Mutating a nanobody against a Clostridium CobW/HypB/UreG domain

The target is a CobW/HypB/UreG nucleotide-binding domain-containing protein from Clostridium, possibly just one domain of it. Every structure and binding outcome here is computed, not measured.

Target sequence: MRADLEIVCGFIEAGKTAFINALNELTKIKDEDTFIILTEDGHSKIEENSKEYKVIYFNDDISLIASKIKVAICQYKPYKIIIEYNGTYTMEEFYKTYAETLNKYCRLKCVYYIINGRTFLYYFKNLSELFIPYIENSNLILINNCKEITNKEIDEIYHIISSINYSGHILFSDDNSAILNELRKSNLFLNNKYRKIKMNFRKRFN

Starting nanobody: QVQLQESGGGLVQAGGSLRLSCAASGNRSSFRLMGWYRQAPGKEREFVAAILLNGTTYYADSVKGRFTISRDNAKNTVYLQMNSLKPEDTAVYYCASQLPAYWGQGTQVTVSS

This is the structural model for those sequences.
Amino acid sequence: MRADLEIVCGFIEAGKTAFINALNELTKIKDEDTFIILTEDGHSKIEENSKEYKVIYFNDDISLIASKIKVAICQYKPYKIIIEYNGTYTMEEFYKTYAETLNKYCRLKCVYYIINGRTFLYYFKNLSELFIPYIENSNLILINNCKEITNKEIDEIYHIISSINYSGHILFSDDNSAILNELRKSNLFLNNKYRKIKMNFRKRFN
Amino acid sequence: QVQLQESGGGLVQAGGSLRLSCAASGNRSSFRLMGWYRQAPGKEREFVAAILLNGTTYYADSVKGRFTISRDNAKNTVYLQMNSLKPEDTAVYYCASQLPAYWGQGTQVTVSS
Repeated sequence: MRADLEIVCGFIEAGKTAFINALNELTKIKDEDTFIILTEDGHSKIEENSKEYKVIYFNDDISLIASKIKVAICQYKPYKIIIEYNGTYTMEEFYKTYAETLNKYCRLKCVYYIINGRTFLYYFKNLSELFIPYIENSNLILINNCKEITNKEIDEIYHIISSINYSGHILFSDDNSAILNELRKSNLFLNNKYRKIKMNFRKRFN
Repeated sequence: QVQLQESGGGLVQAGGSLRLSCAASGNRSSFRLMGWYRQAPGKEREFVAAILLNGTTYYADSVKGRFTISRDNAKNTVYLQMNSLKPEDTAVYYCASQLPAYWGQGTQVTVSS
């Protein structure tokens, strides 16, 4: 049986690691091993629990470490894999690696995109093409660090994102510490259950 | 950990050209998105150009057609070719990595009329 694969995307300091910690807390299942694969160093650390989580650090591109991921899957046979994916990589690069190597060993189930609410409007103005593939392809988009922005800015971010992705879920969080509560309130992670989160495959690459 | 060193700034007459360089050292993953920003006296720092590892480029409207960003991945070096320079291009130019998480110290570009 292929492991479930989830990918958490975003630029550094957006809150990807804090999101993964919150996601693990909500979705942990007794006797189900989860691998967490980190592709960059960050300020936050994943909380390790030897009974429930295996954290694997790779400091290379997803395309360069795919064979190592394959070996780890075959050795440990996890139920779920979470990849922390830096926003400077492309969705095309991810989907190519997935199609060529990983899809035989795991099934892509969810794509999460973590956006720094403090900086999104500034960078989207000039770098929108870097954001749009992630927005389009994500099942859930979390705008973090919203304590530091105005309600007008929140509304503007919402309009931009919802105009690009009609089917994805959009959540707002004040900061890293609020993420878990926002995920709980969403009801998206109930048993049976990622059914409310649907993978958007429009931008899959051949 | 990550170090960015700009070079190539200087004084040039309007209509002239300069080429800025940014040498990067440290963790290779930190250099996938590289870019240039600039700050004129009394103004906010503004985006100029960015380039991904795969060669995809982005430009501010004010520099499109005049500036070209490029990279040499073997040398971990990013370049900004600035053509048809105008006095309003006068600024300190900063190399940056990611969106941005790391900054260089800056190099002065002065365009005289």

Numbering runs sequentially along each chain, with no antibody scheme. The nanobody sits across a helical stretch of the target and its neighboring loops. Framework residues Tyr37, Arg45 and Phe47, with Leu52 and Tyr58 of CDR2, cover the stretch from target Tyr122 to Leu130. In CDR1, Arg32 forms salt bridges with target Asp61 and Glu93, while Leu33 rests on target Thr88 and Leu130. CDR3 meets target Phe11, Ile12 and Tyr123. This is the first baseline, meaning the best design so far, on which each trial is built.

1. S29H with Y102S has a negative predicted effect. Binder Ser29 only grazes target Thr39, Glu40 and Tyr89, and binder Tyr102 just reaches target Ile12. The variant cannot be placed reliably, and such light contacts do not explain why.

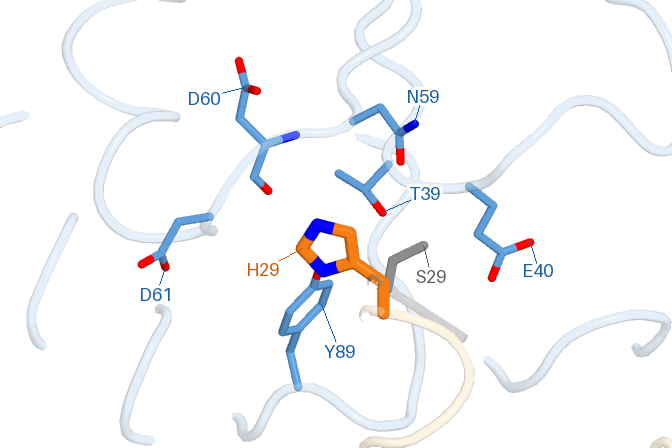
S29H near target Thr39, Glu40 and Tyr89, with the old side chain gray, the new one orange and target residues blue. The close-ups each come from a single predicted structure, whose polar contacts are dashed; a bond that most other predictions lack is treated as absent in the text.

2. S29I with L33Q is strongly disfavored by the calculation, and no dependable binding geometry emerges. Binder Ser29 is peripheral, but Leu33 lies against target Thr88 and Leu130. A polar glutamine may suit that largely nonpolar spot poorly, though Ile29 could also contribute.

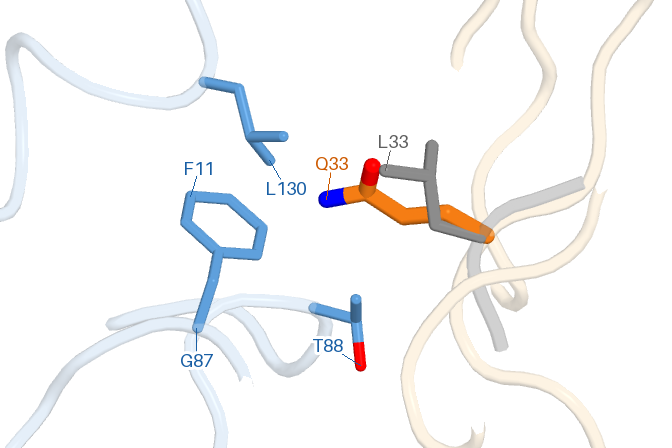
L33Q overlaid on the baseline pose, beside target Phe11, Thr88 and Leu130.

3. A50R with L52F is expected to give a much weaker binder. In CDR2, Ala50 brushes target Leu127 and Leu52 sits against target Leu130. Both replacements are larger, and arginine brings charge to a greasy surface. Crowding is plausible, but the variant's placement is too uncertain to confirm it.

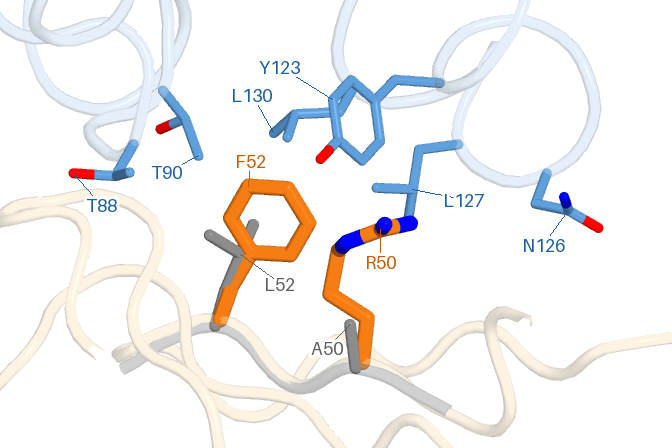
A50R and L52F overlaid on the baseline pose, near target Leu127 and Leu130.

4. T56I with Y58G makes essentially no predicted difference, so neither is kept. Binder Tyr58 covers target Leu127, Glu129 and Leu130, whereas glycine only skims target Asn126 and Leu127. The new Ile56 just reaches target Glu129. Binder Arg45 loses its backbone hydrogen bond to target Tyr122, but binder Tyr37 gains a hydrogen bond to target Tyr123, and binder Phe47 and Ala50 settle against target Tyr122 and Leu127, respectively. These gains may offset the missing ring.

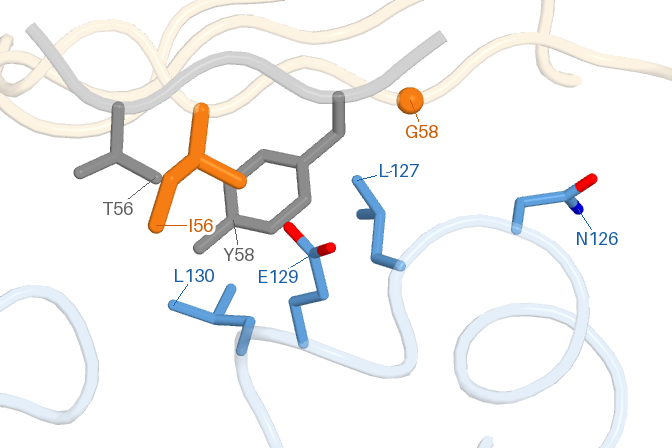
T56I and Y58G beside target Asn126, Leu127, Glu129 and Leu130.

5. For Y58L with Y102Q, the predicted effect is strongly negative. The mutations remove the binder's rings beside target Leu130 and Ile12, and the resulting complex is poorly defined. Since glycine at position 58 is tolerated in trial 4, losing that ring seems an insufficient explanation. Leucine's shape or the change at 102 could be responsible.

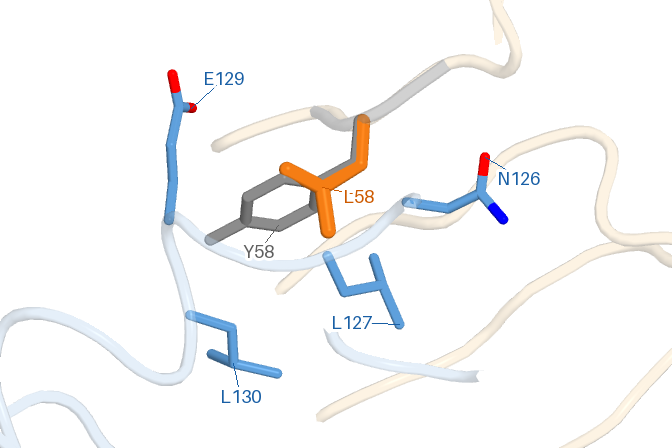
Y58L overlaid on the baseline pose, near target Leu127, Glu129 and Leu130.

6. L33N with L99T yields what is expected to be a weaker binder, with no trustworthy docked position. Binder Leu99, in CDR3, nestles among target Phe11, Tyr123 and Phe131, while Leu33 contacts target Thr88 and Leu130. Shorter, more polar side chains would probably cover these surfaces less well, though their separate costs are unknown.

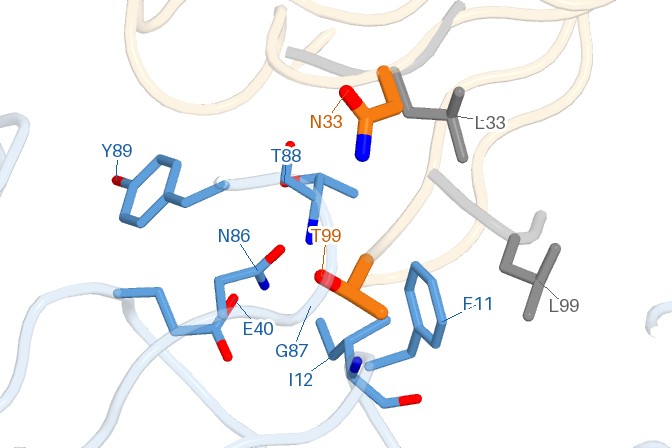
L33N and L99T overlaid on the baseline pose, near target Phe11, Ile12 and Thr88.

7. Y58V with A101L is heavily disfavored by the calculation. Binder Ala101 already touches target Ile12, so leucine may not fit there. Valine also replaces the ring lying over target Leu127 and Leu130 with a short, branched group. The model settles on no clear arrangement, leaving either explanation open.

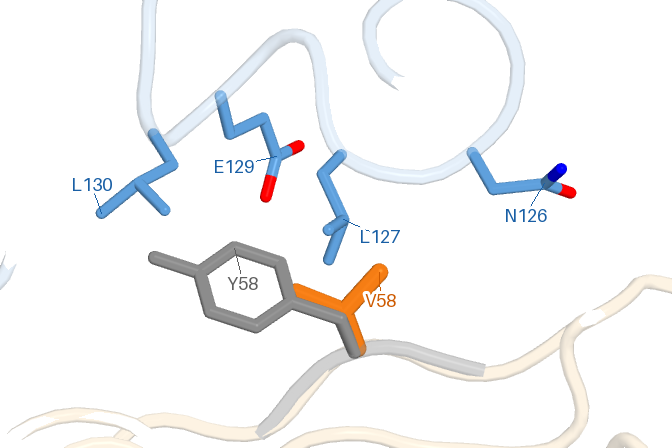
Y58V overlaid on the baseline pose, beside target Leu127, Glu129 and Leu130.

8. R28M with R32K has a negative predicted effect and leaves the binding mode unresolved. Binder Arg28 is at the fringe of target Asp60 and Asp61, while Arg32 pairs with target Asp61 and Glu93 and leans on Tyr89. Lysine keeps the charge but lacks arginine's flat, multi-pronged hydrogen-bonding group, which may matter here. Losing the charge at 28 could also play a part.

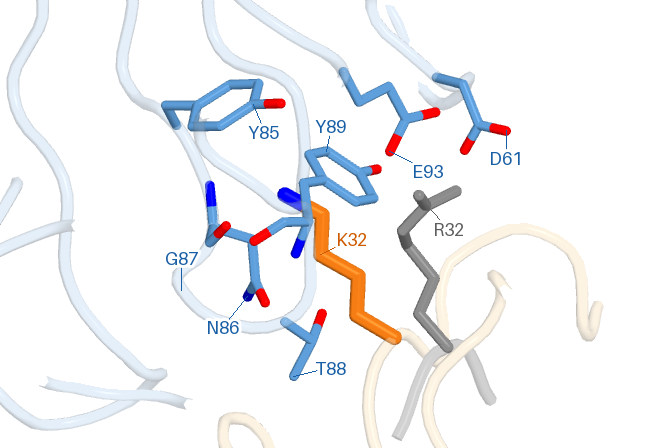
R32K overlaid on the baseline pose, among target Asp61, Tyr89 and Glu93.

9. The calculation disfavors R32E with L99N. Glutamate puts negative charge where binder Arg32 faces target Asp61 and Glu93, and asparagine puts an amide where Leu99 meets the target's aromatic rings. Repulsion and lost hydrophobic contact are both reasonable inferences, although the variant has no reliable pose to inspect.

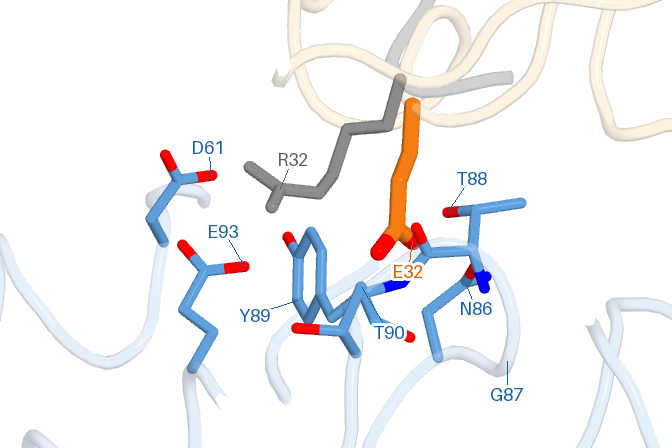
R32E overlaid on the baseline pose, near target Asp61, Tyr89 and Glu93.

10. Y58G with P100E is expected to give a stronger binder and becomes the baseline. In CDR3, Pro100 simply rests on target Tyr123. Glutamate keeps that contact, hydrogen bonds to the tyrosine and forms a salt bridge with target Arg118. Gly58 again gives up most of the ring's contacts, and the Tyr37 bond is gained and the Arg45 bond lost as in trial 4. Binder Arg32 adds a hydrogen bond to the target Thr88 backbone, Leu33 reaches target Phe11, and Leu99 leaves target Phe131. Glu100's polar partners offer a plausible explanation, but it is never tested alone.

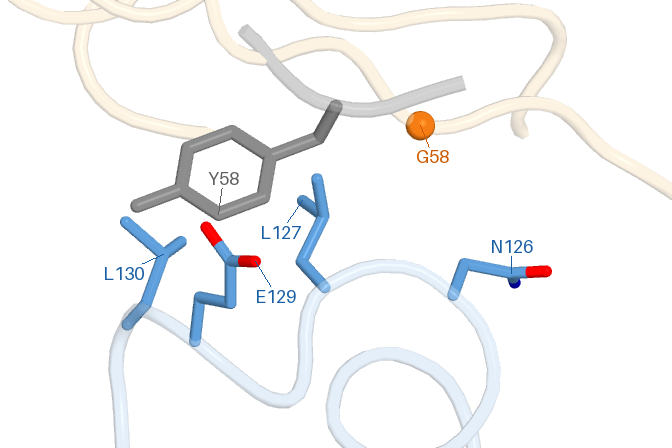
Y58G next to target Asn126, Leu127, Glu129 and Leu130.

11. With R32L and L99F, the predicted effect is sharply negative, and the nanobody's position becomes uncertain. Leucine cannot reproduce binder Arg32's salt bridge to target Glu93 or its hydrogen bond to the Thr88 backbone. Phenylalanine stays hydrophobic but may be too bulky for Leu99's place between target Phe11 and Tyr123.

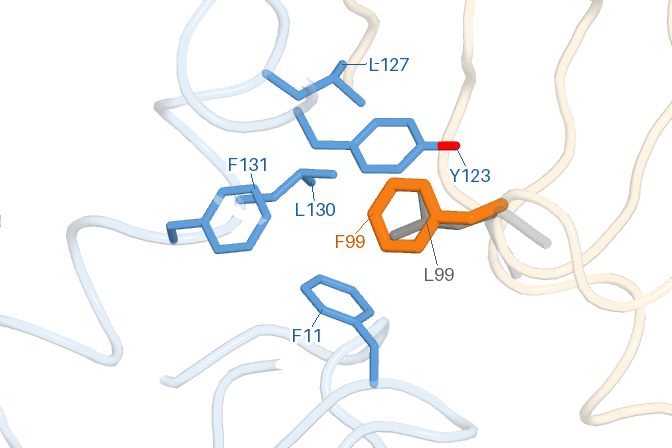
L99F among target Phe11, Tyr123, Leu130 and Phe131.

12. R28S with L53V is favored by the calculation, and both enter the baseline. Neither binder position, in CDR1 and CDR2 respectively, touches the target consistently before or after. Elsewhere, binder Thr56 comes to rest on target Glu129 and Phe47 loses target Asn126. An indirect effect on loop shape is possible, but the contacts do not account for the gain.

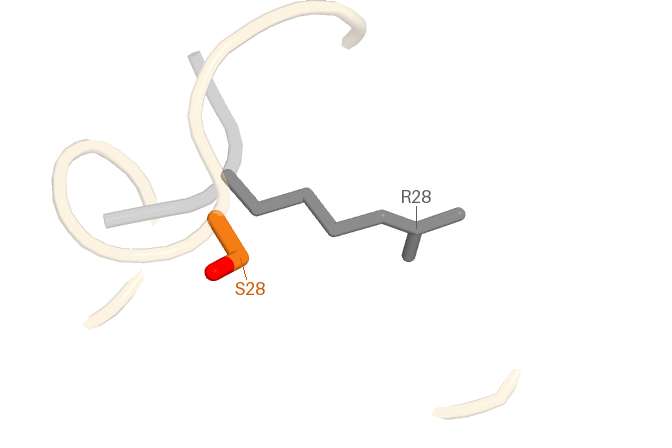
R28S, with no target residue close enough to be drawn.

13. L52V with Y102M is expected to produce a far weaker binder. Valine still contacts target Leu130, as Leu52 does, and binder Phe47 regains target Asn126. Methionine, however, loses the contact that binder Tyr102 makes with target Ile12 in this baseline. That is the visible loss, though valine's branching near the backbone could also be costly.

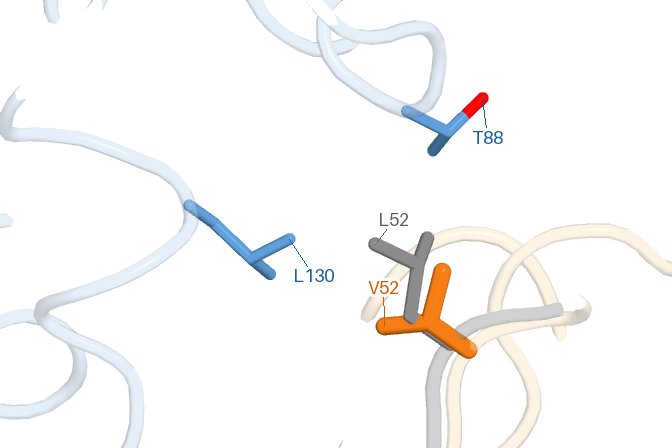
L52V beside target Thr88 and Leu130.

14. L52N with T56I has a positive predicted effect, and the pair is carried forward. The partners stay the same: binder Asn52 lies against target Leu130, and Ile56 against target Glu129. Isoleucine may cover the nonpolar stem of the glutamate better than threonine does, while position 52 apparently tolerates a polar group. The contacts do not show which mutation helps.

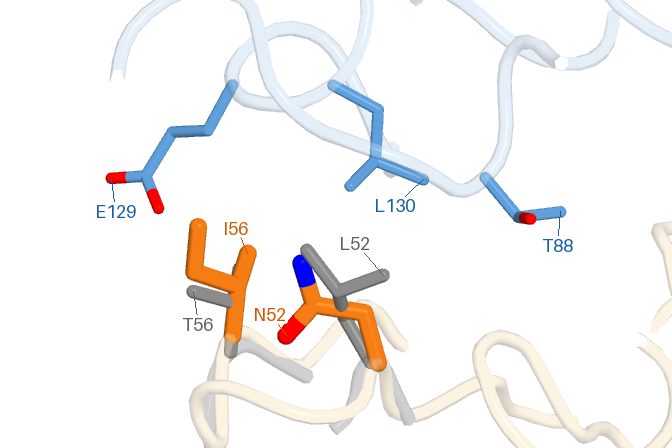
L52N and T56I near target Thr88, Glu129 and Leu130.

15. I56N with Y59T is disfavored by the calculation, so the baseline stands. Binder Asn56 only grazes target Glu129, where isoleucine sits snugly. Binder position 59 brushes target Asn126 with either side chain, and Phe47 regains contact with that asparagine. The result fits a preference for nonpolar bulk at 56, although Thr59 may contribute.

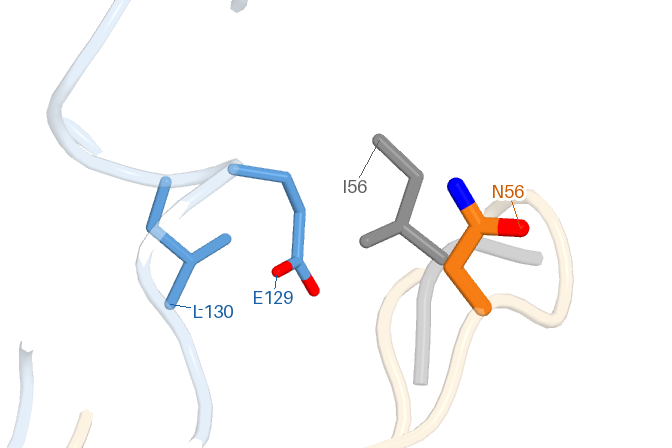
I56N beside target Glu129 and Leu130.

The best design overall comes from trial 14 and carries R28S, L52N, L53V, T56I, Y58G and P100E. It is expected to be a much stronger binder than the starting nanobody, and its interface is modelled with confidence.

Final sequence: QVQLQESGGGLVQAGGSLRLSCAASGNSSSFRLMGWYRQAPGKEREFVAAINVNGITGYADSVKGRFTISRDNAKNTVYLQMNSLKPEDTAVYYCASQLEAYWGQGTQVTVSS

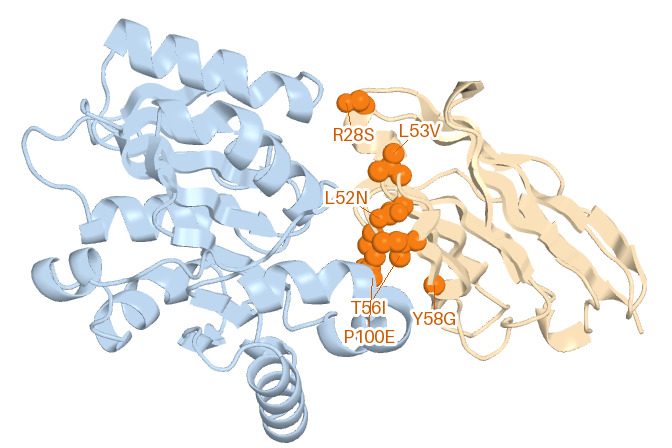
The final complex, with the target pale blue, the binder pale orange and the side chains that differ from the start as orange spheres.

So what does this target want? The predictions favor a hydrophobic center with well-placed polar anchors, bearing in mind that every mutation is tested with a partner. Binder Leu33 and Leu99 provide medium-sized nonpolar side chains for target Phe11, Thr88, Tyr123 and Leu130. Arg32 pairs with target Glu93 and bonds to the Thr88 backbone. Glu100 and Tyr37 both hydrogen bond to target Tyr123, whereas the Arg118 salt bridge from trial 10 is not among the final contacts.

Along the helical stretch, the favored arrangement has binder Phe47 against target Tyr122, Tyr123 and Leu127, a small Ala50 at Leu127, Asn52 at Leu130 and a nonpolar Ile56 at Glu129. The binder's own Asp61 pairs with target Lys125, and position 58 can do without a side chain. Binder Gln98 and the small Ala101 cover target Ile12.

The calculations argue against replacing binder Arg32, even with lysine, putting polar residues at 33 or 99, adding bulk at 50, 99 or 101, and using phenylalanine or valine at 52. They also favor leaving Tyr102 alone, since every variant that changes it is predicted to be weaker.